# Antibody substitutions against a Lactococcus Ig domain-containing protein

The target, an Ig domain-containing protein from Lactococcus: MESLKISLINLSNGLTNSNSHIQYQGYVQNIGWQNPVQDGTIAGTIGNNLRLEALKINLTGNISKYFSISYRAHVENIGWEPFVTDGIISGTVGKGLRIEAIEIQITLK

The starting antibody Fv, numbered sequentially along each chain: VH: QVKLVESGGGVVQPGRSLRLSCEASGFTFSDKGMHWVRQAPGKGLEWVAVIGPDNEFKYYADSVKGRFTISRDNSKNTVFMQMDSLRAEDTAVYYCHRYYLLGDYPEDYWGQGTLVTVSS VL: DIQMTQSPSTLSASVGDRVTITCRASQFGSNLSAWYQQKPGKAPKLLIYKASNLESGVPSRFSGSGSETHFTLTISSLQPDDVATYYCQEHGLVSLTFGQGTKVEIK

Predicted structure:
């Protein structure tokens, strides 16, 4: 995996509004941590053959009052890591191991 | 030890009101969402309502919307359900329920239930 | 919203039989489905969460599988203590949805 986009959709169930965002930040081969991005902006790179090695994800704004976000990475040679929440690192830093897949869930607190 | 205790059930005539209470203990209540789930005699489980960590985030099943009001008092670790304009089809055992199954440690707590009977 | 269709409604089998209960969701779910056991006069008890994870204290003869819209609960060797009603369950963003239930009986 070299890049990803994450968006919130189907926020029709009441409390979510335009002030609700999903923020995420990637650790990229040879670059390190990129600046955080949100709402469908690319984390990682395209066409540079650089690994995405770690990820942080958190909710911001109104949605973060009522929901938690939980996620885990499938890491090269390690497999699935345990679930983490709300901006905790998933993946590895400084080991040259790529993220192969991610699982993301939003649940009511 | 986690405990949910419902109260306030009883026998009432159609059109009347009841208020259910659920007192929680053994976990941090004030930052957690809570549900009401009901079960009519001999029937399946039906979700009724949810409340978020405060009194602003509330959602209801279509069958009770406009008649039932969920609320909470975090200082008393208690969730409430005000049931107005009761109908025969509201006859059920009402369960207070903590639901959070995401992650490696599920939170699935049920009370014993409180019976509401709506009958003339 | 998600609708859950559970089958069969009633299942009668002998002790030691393998039994399978199925549940279909009206929309693509994730691996977040759950299975509950309920005995008369008792609150529901969680058996399986996240489609296939066995809850602590649940006998290993219970297993769950499936993804997307199709989920199964299997009892590898039915025991007398397994006589109960079983519910599948999914969640929406804020709501919970249960199947109509499967009553399991011993012949």
């Amino acid at each position: 995996m070299e890049s990803l986009k994450i968006s919130l959709i189907n926020l029709s169930n009441g409390l979510t509004n335009s002030n609700s965002h999903i923020q995420y930040q990637g650790y990229v081969q040879n670059i390190g941590w990129q600046n955080p991005v949100q709402d469908g902006t690319i984390a990682g790179t395209i066409g540079n053959n650089l690994r995405l090695e770690a990820l942080k994800i958190n909710l911001t704004g109104n949605i973060s009052k009522y929901f938690s976000i939980s996620y885990r990475a499938h890491v090269e040679n390690i497999g699935w890591e345990p679930f983490v929440t709300d901006g905790i690192i998933s993946g590895t830093v400084g080991k040259g191991l790529r993220i192969e897949a991610i699982e993301i869930q939003i649940t009511l607190k | 030890q986690v405990k949910l205790v419902e109260s306030g059930g009883g026998v009432v005539q159609p059109g009347r009101s009841l208020r259910l209470s659920c007192e929680a203990s053994g976990f941090t209540f004030s930052d957690k969402g809570m549900h009401w789930v009901r079960q009519a005699p001999g029937k399946g489980l039906e979700w009724v309502a949810v409340i978020g960590p405060d009194n602003e985030f509330k959602y209801y099943a279509d069958s009770v919307k406009g008649r039932f009001t969920i609320s909470r008092d975090n200082s008393k670790n208690t969730v409430f359900m005000q049931m107005d304009s009761l109908r025969a089809e509201d006859t059920a055992v009402y369960y207070c329920h903590r639901y959070y199954l995401l992650g490696d440690y599920p939170e699935d707590y049920w009370g014993q239930g409180t019976l509401v009977t709506v009958s003339s | 919203d998600i609708q859950m269709t559970q089958s069969p409604s009633t299942l009668s089998a002998s002790v030691g039989d393998r039994v399978t209960i199925t549940c279909r969701a009206s929309q693509f779910g994730s691996n977040l489905s759950a299975w509950y056991q309920q005995k008369p006069g008792k609150a529901p008890k969680l058996l399986i969460y996240k489609a296939s994870n066995l809850e602590s204290g649940v006998p290993s003869r219970f297993s769950g599988s499936g993804s997307e819209t199709h989920f199964t609960l299997t009892i590898s060797s039915l025991q007398p203590d397994d006589v109960a009603t079983y519910y599948c369950q999914e969640h929406g963003l804020v709501s919970l949805t249960f199947g109509q239930g499967t009553k399991v009986e011993i012949k």

All structures and binding changes described here were computed, not measured.

## VH F57->I + VH R98->N

What this pair produced was far weaker predicted binding. In CDR-H2, F57 had rested against target Y66, F67 and L108, while R98 in CDR-H3 had hydrogen-bonded to the backbone of target K109. The mutant could not be placed reliably, so neither substitution could be singled out.

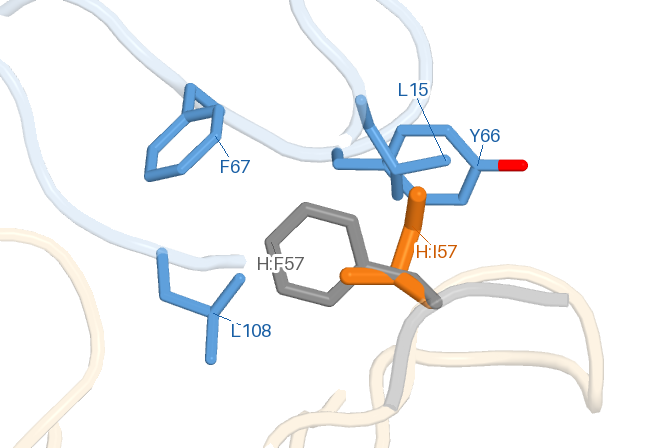
VH F57->I laid onto the earlier pose, with the old side chain gray, the new one orange, and target L15, Y66, F67 and L108 blue. Each close-up shows one of several predicted models, with close polar atoms joined by dashes; the text follows the consensus of the predictions, so the two can differ.

## VH Y100->L + VL K50->E

One would have expected this mutant to bind about as tightly as the reference. Leucine gave up the tyrosine's hydrogen bond to target S68 and only grazed T107 and L108. VL position 50 lost a faint contact with target F83. The hydrogen bond seemed dispensable here, and the starting design was retained.

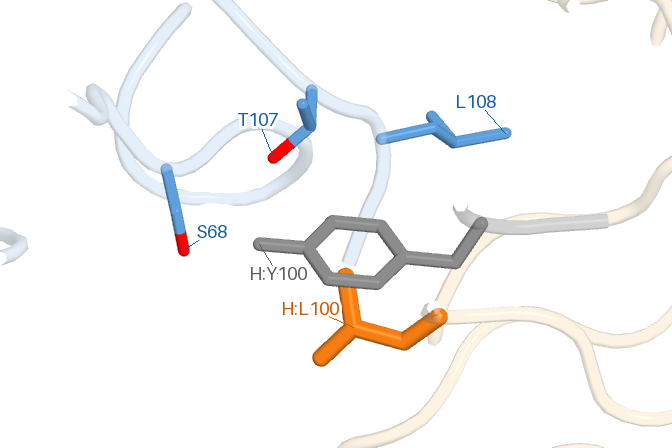
VH Y100->L with target S68, T107 and L108.

## VH P53->I + VH F57->L

Against the reference, this pair likely won on binding, and it was carried forward. Proline had contacted target Y66; isoleucine also reached K65, with which neighboring VH D54 gained a salt bridge. VH L57 kept target Y66 and F67 but lost L108. Better engagement of this helical patch may have outweighed that loss.

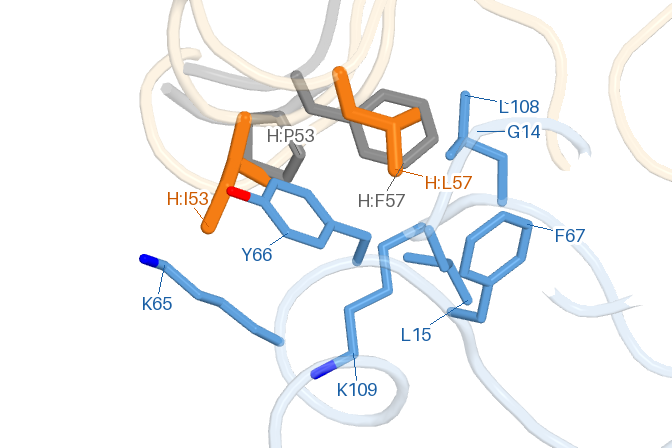
VH P53->I + VH F57->L with target K65, Y66, F67, L108 and nearby residues.

## VH D31->N + VL N31->L

This mutant gave predicted affinity near parity and was not kept. VH position 31 merely brushed target K109 with either side chain. VL L31 settled against target E103, replacing slight contacts with R72, E103 and Q105. Both positions appeared peripheral.

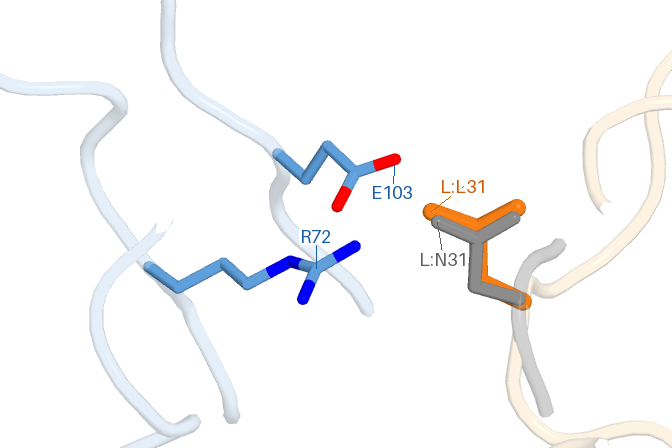
VL N31->L with target R72 and E103.

## VH G33->F + VL S30->A

The prediction for this pair was binding sharply down. VH G33, in CDR-H1, had shared a backbone hydrogen bond with target K109, whereas VL S30 had scarcely reached E103 and Q105. No dependable pose emerged. A phenyl ring may have been too bulky where the backbones approached so closely.

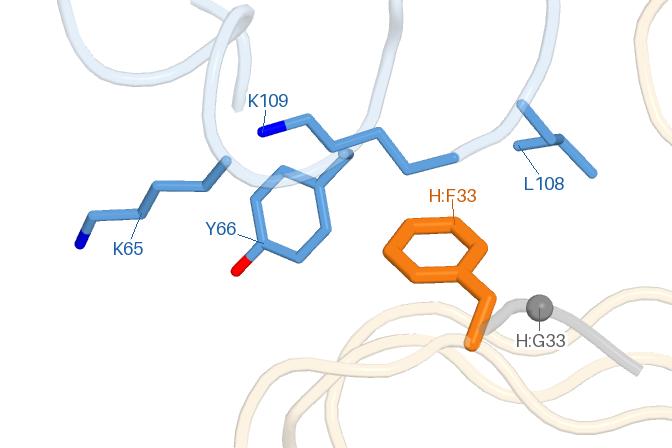
VH G33->F with target K65, Y66, L108 and K109.

## VH L57->R + VH Y59->K

These substitutions produced much weaker modelled binding. L57 had lain against target Y66 and F67, and Y59 had leaned on target N13 and hydrogen-bonded to its backbone. The mutant's placement was uncertain, but a charged arginine plausibly suited the aromatic patch poorly.

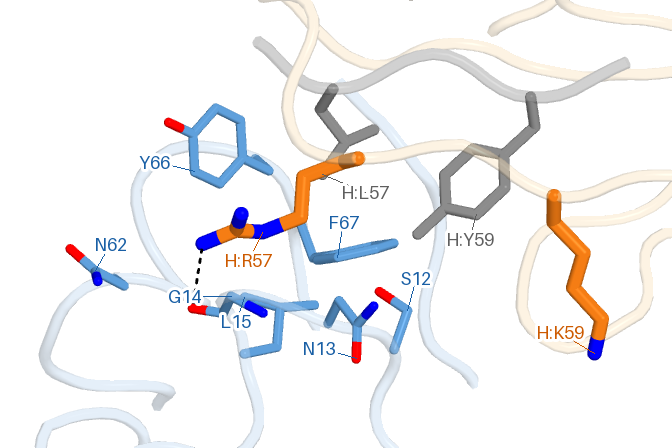
VH L57->R + VH Y59->K with target N13, Y66, F67 and nearby residues.

## VH G33->S + VH Y59->G

One would have expected this mutant to bind more tightly, and it became the reference. Serine preserved the backbone pairing with target K109, added a hydrogen bond to that backbone and packed against L108. Glycine surrendered nearly all contact with target N13. A small hydroxyl-bearing side chain seemed to suit VH position 33, although its effect was not isolated.

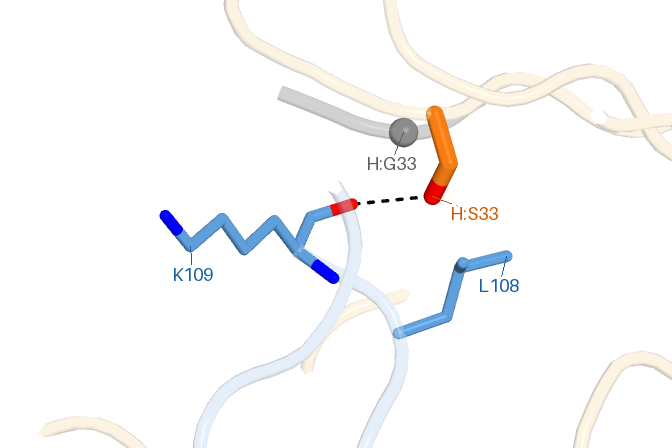
VH G33->S with target L108 and K109.

## VH L57->F + VH P106->I

This pair likely beat the reference on binding and replaced it. The restored phenylalanine extended beyond target Y66 and F67 to N13, L15 and L108, while VH position 106 made no stable contact before or after.

In CDR-H3, Y100 gained packing on target S68, and L101 gained backbone hydrogen bonds to target Q105 and T107. VL N31 lost a hydrogen bond to target E103, and VL V94 left F67. The broader ring probably helped, but I106 may also have reshaped its loop.

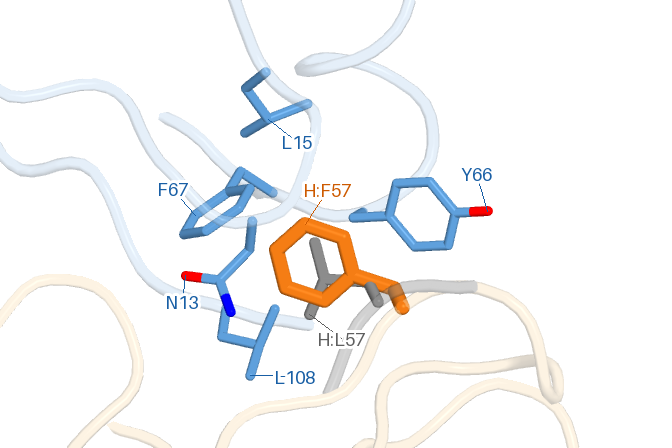
VH L57->F with target N13, L15, Y66, F67 and L108.

## VH D54->V + VH G59->L

This mutant gave a predicted loss of affinity and was set aside. Valine still lay against target Y66 but could supply neither the aspartate's hydrogen bond to it nor its salt bridge with K65. VH I53 also left target K65, and VH L59 found no lasting partner. New packing of VL V94 on target F67 and L108 apparently did not compensate.

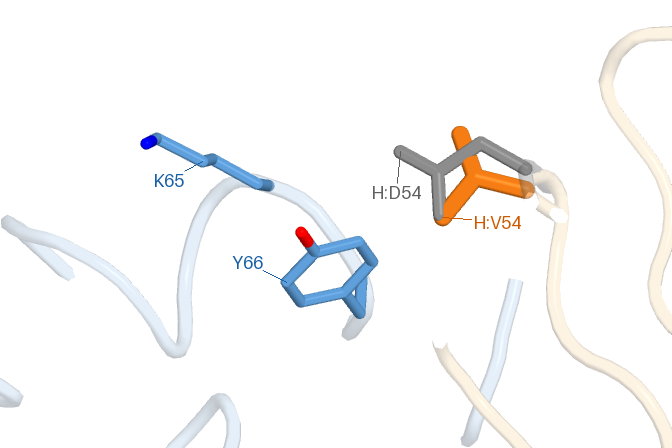
VH D54->V with target K65 and Y66.

## VH D54->N + VH G103->A

The call here was predicted binding far down. Asparagine preserved the contacts with target Y66 but, being neutral, lost the K65 salt bridge. In CDR-H3, alanine met target F83 and forfeited the glycine's backbone hydrogen bond to Q105. VH Y100 and D104 also lost packing on target S68 and F83, respectively, suggesting a displaced loop.

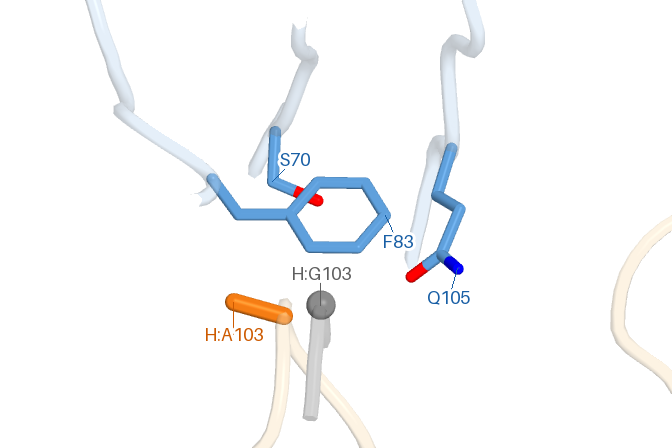
VH G103->A with target S70, F83 and Q105.

## VH D54->Y + VH Y100->R

What these substitutions produced was much weaker computed binding. Y54 only skimmed target K65 and Y66, though VH E56 took up a hydrogen bond to Y66. R100 kept the bond to target S68 and added one to the L108 backbone, but its packing shrank from S68, T107, L108 and K109 to K109 alone. The new hydrogen bonds seemed a poor exchange for the salt bridge and aromatic surface.

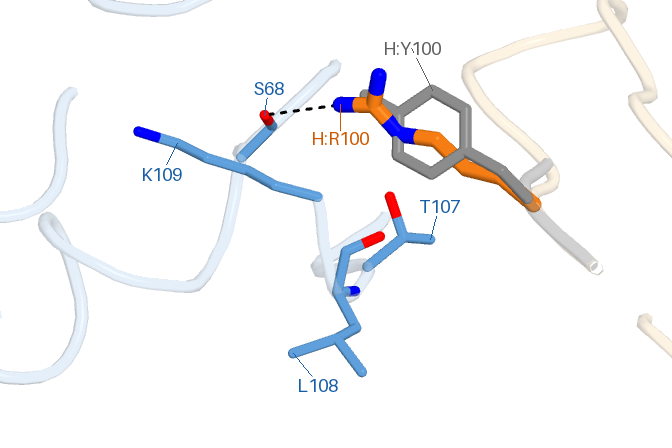
VH Y100->R with target S68, T107, L108 and K109.

## VH G103->V + VL V94->R

One would have expected far weaker binding from this mutant. Valine, like alanine, met target F83 and lost the backbone bond to Q105. Nearby, VH Y100, L101 and L102 lost contacts with target S68, Q105 and I69, respectively. VL R94, in CDR-L3, added hydrogen bonds to target S12 and N13, apparently too little to offset the disturbance in CDR-H3.

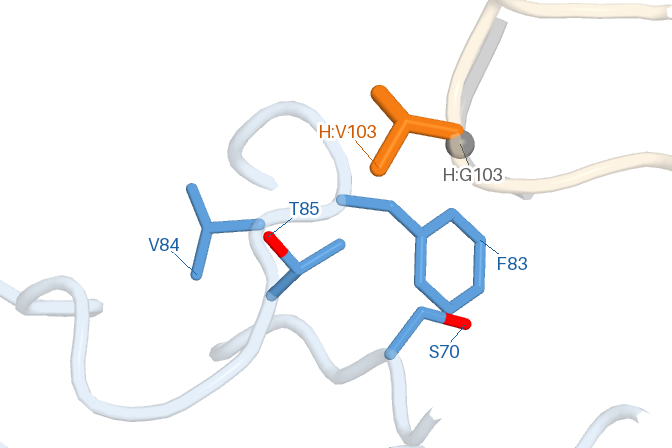
VH G103->V, with the old binder laid onto the new pose, beside target S70, F83, V84 and T85.

## VH S33->P + VL L93->A

Against the reference, this pair likely lost on binding. Proline, which lacks both a hydroxyl and a backbone NH, packed against target L108 and K109 without the serine's hydrogen bonds. VH I53 moved from target K65 and Y66 to K109, and the VH D54 salt bridge broke. Since VL A93 still contacted target F67, the VH rearrangement seemed the likelier cause.

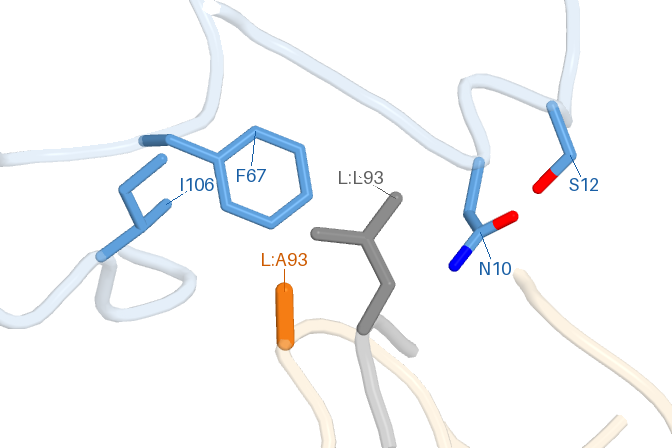
VL L93->A with target N10, S12, F67 and I106.

## VH D104->E + VL K50->Y

This mutant gave roughly unchanged predicted affinity, and the reference stood. VH E104 rested on target F83, as the aspartate had. In CDR-L2, tyrosine removed a positive charge near target R72, packed against F83 and hydrogen-bonded to E103. Loss of the VH L101 backbone bond to target Q105 may have cancelled these gains.

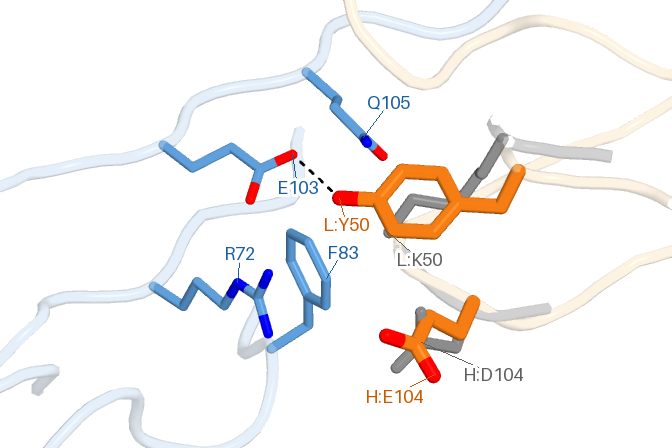
VH D104->E + VL K50->Y with target R72, F83, E103 and Q105.

## VH D54->W + VH L101->M

The prediction for this pair was binding down. Tryptophan lay against target Y66 without the aspartate's polar links, and VH I53 lost both K65 and Y66. VH M101 kept the backbone bond to target T107 but not to Q105. Bulk at VH position 54 again appeared unable to replace charge.

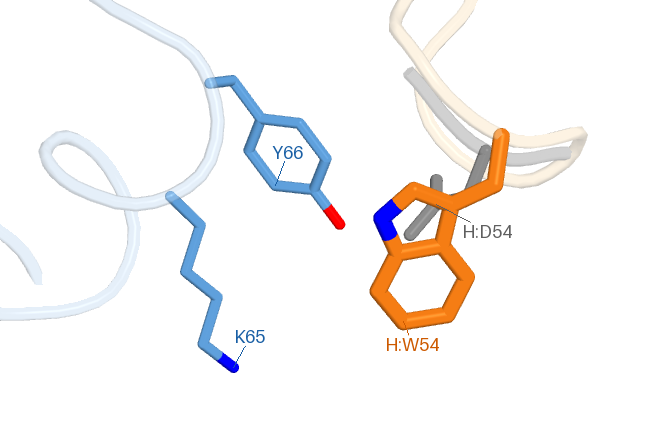
VH D54->W with target K65 and Y66.

## VH I53->L + VH D54->G

These substitutions produced far weaker predicted binding. Leucine contacted target K109 instead of K65 and Y66, glycine held nothing steadily, and VH K58 lost its backbone bond to target N13. CDR-H2 had thus released much of the helical patch, which probably explained the decline.

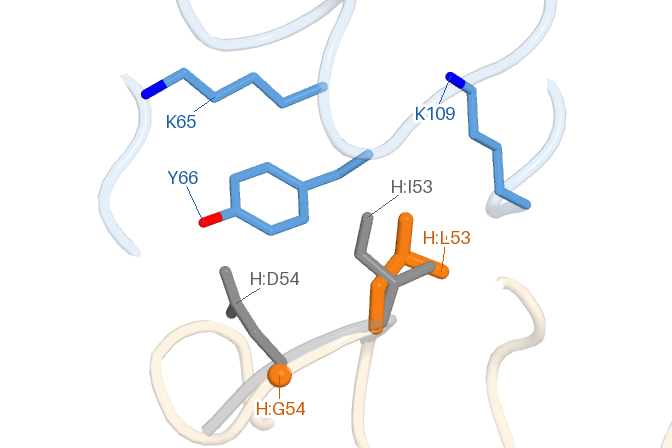
VH I53->L + VH D54->G with target K65, Y66 and K109.

## VH G103->K + VL L93->A

One would have expected this mutant to bind much more weakly than the reference. Lysine kept the backbone bond to target Q105 and lay against S70, F83 and V84, yet VH Y100, L102 and D104 lost packing on target S68, I69 and F83, respectively. VL A93 only grazed target F67 and L108. Across all the replacements of VH G103, disturbed neighbors therefore offered a more consistent explanation than a missing hydrogen bond.

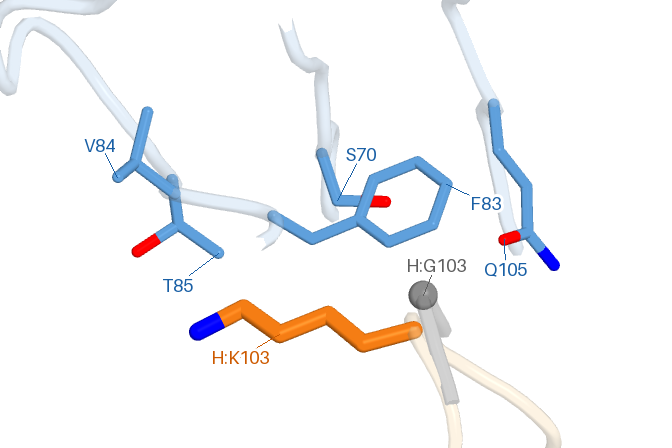
VH G103->K with target S70, F83, V84, T85 and Q105.

## The resulting design

The best design carried VH G33->S + VH P53->I + VH Y59->G + VH P106->I, with VH F57 restored and VL unchanged. It was predicted to bind far better than the starting antibody, through a confidently modelled interface.

Its sequence: VH: QVKLVESGGGVVQPGRSLRLSCEASGFTFSDKSMHWVRQAPGKGLEWVAVIGIDNEFKGYADSVKGRFTISRDNSKNTVFMQMDSLRAEDTAVYYCHRYYLLGDYIEDYWGQGTLVTVSS VL: DIQMTQSPSTLSASVGDRVTITCRASQFGSNLSAWYQQKPGKAPKLLIYKASNLESGVPSRFSGSGSETHFTLTISSLQPDDVATYYCQEHGLVSLTFGQGTKVEIK

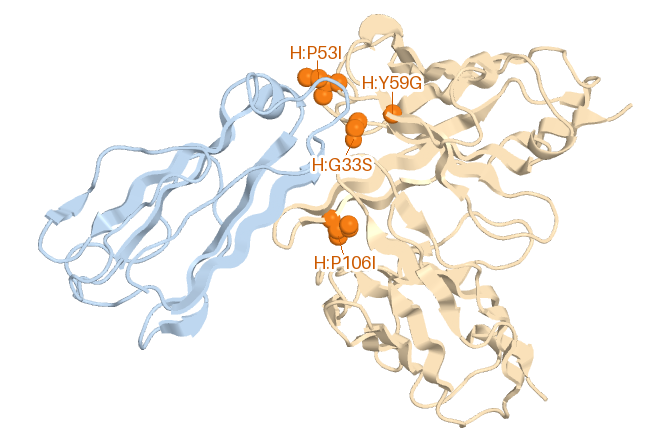
The whole final complex, with the target pale blue, the binder pale orange and side chains differing from the start as orange spheres.

## What the predictions favored

VH carried most of the interface. At target K65 and Y66, the predictions favored hydrophobic VH I53 beside negatively charged VH D54. Every mutant replacing that aspartate fared worse, although each bore a second substitution. The patch around target F67 and L108 suited a broad nonpolar side chain such as VH F57. Target K109 offered backbone hydrogen bonds to VH R98 and a small polar VH S33, whereas mutants with phenylalanine or proline at position 33 fared poorly.

Along the target strands bearing S68 and Q105, the predictions favored VH Y100 and L102 for packing, L101 for backbone hydrogen bonds and glycine at 103. Position 31 of both chains and VL position 50 tolerated the changes tried, without evident gain. The changes to avoid were those that removed the charge at VH 54, crowded VH 33 or 103, or won isolated contacts while loosening the loop around them.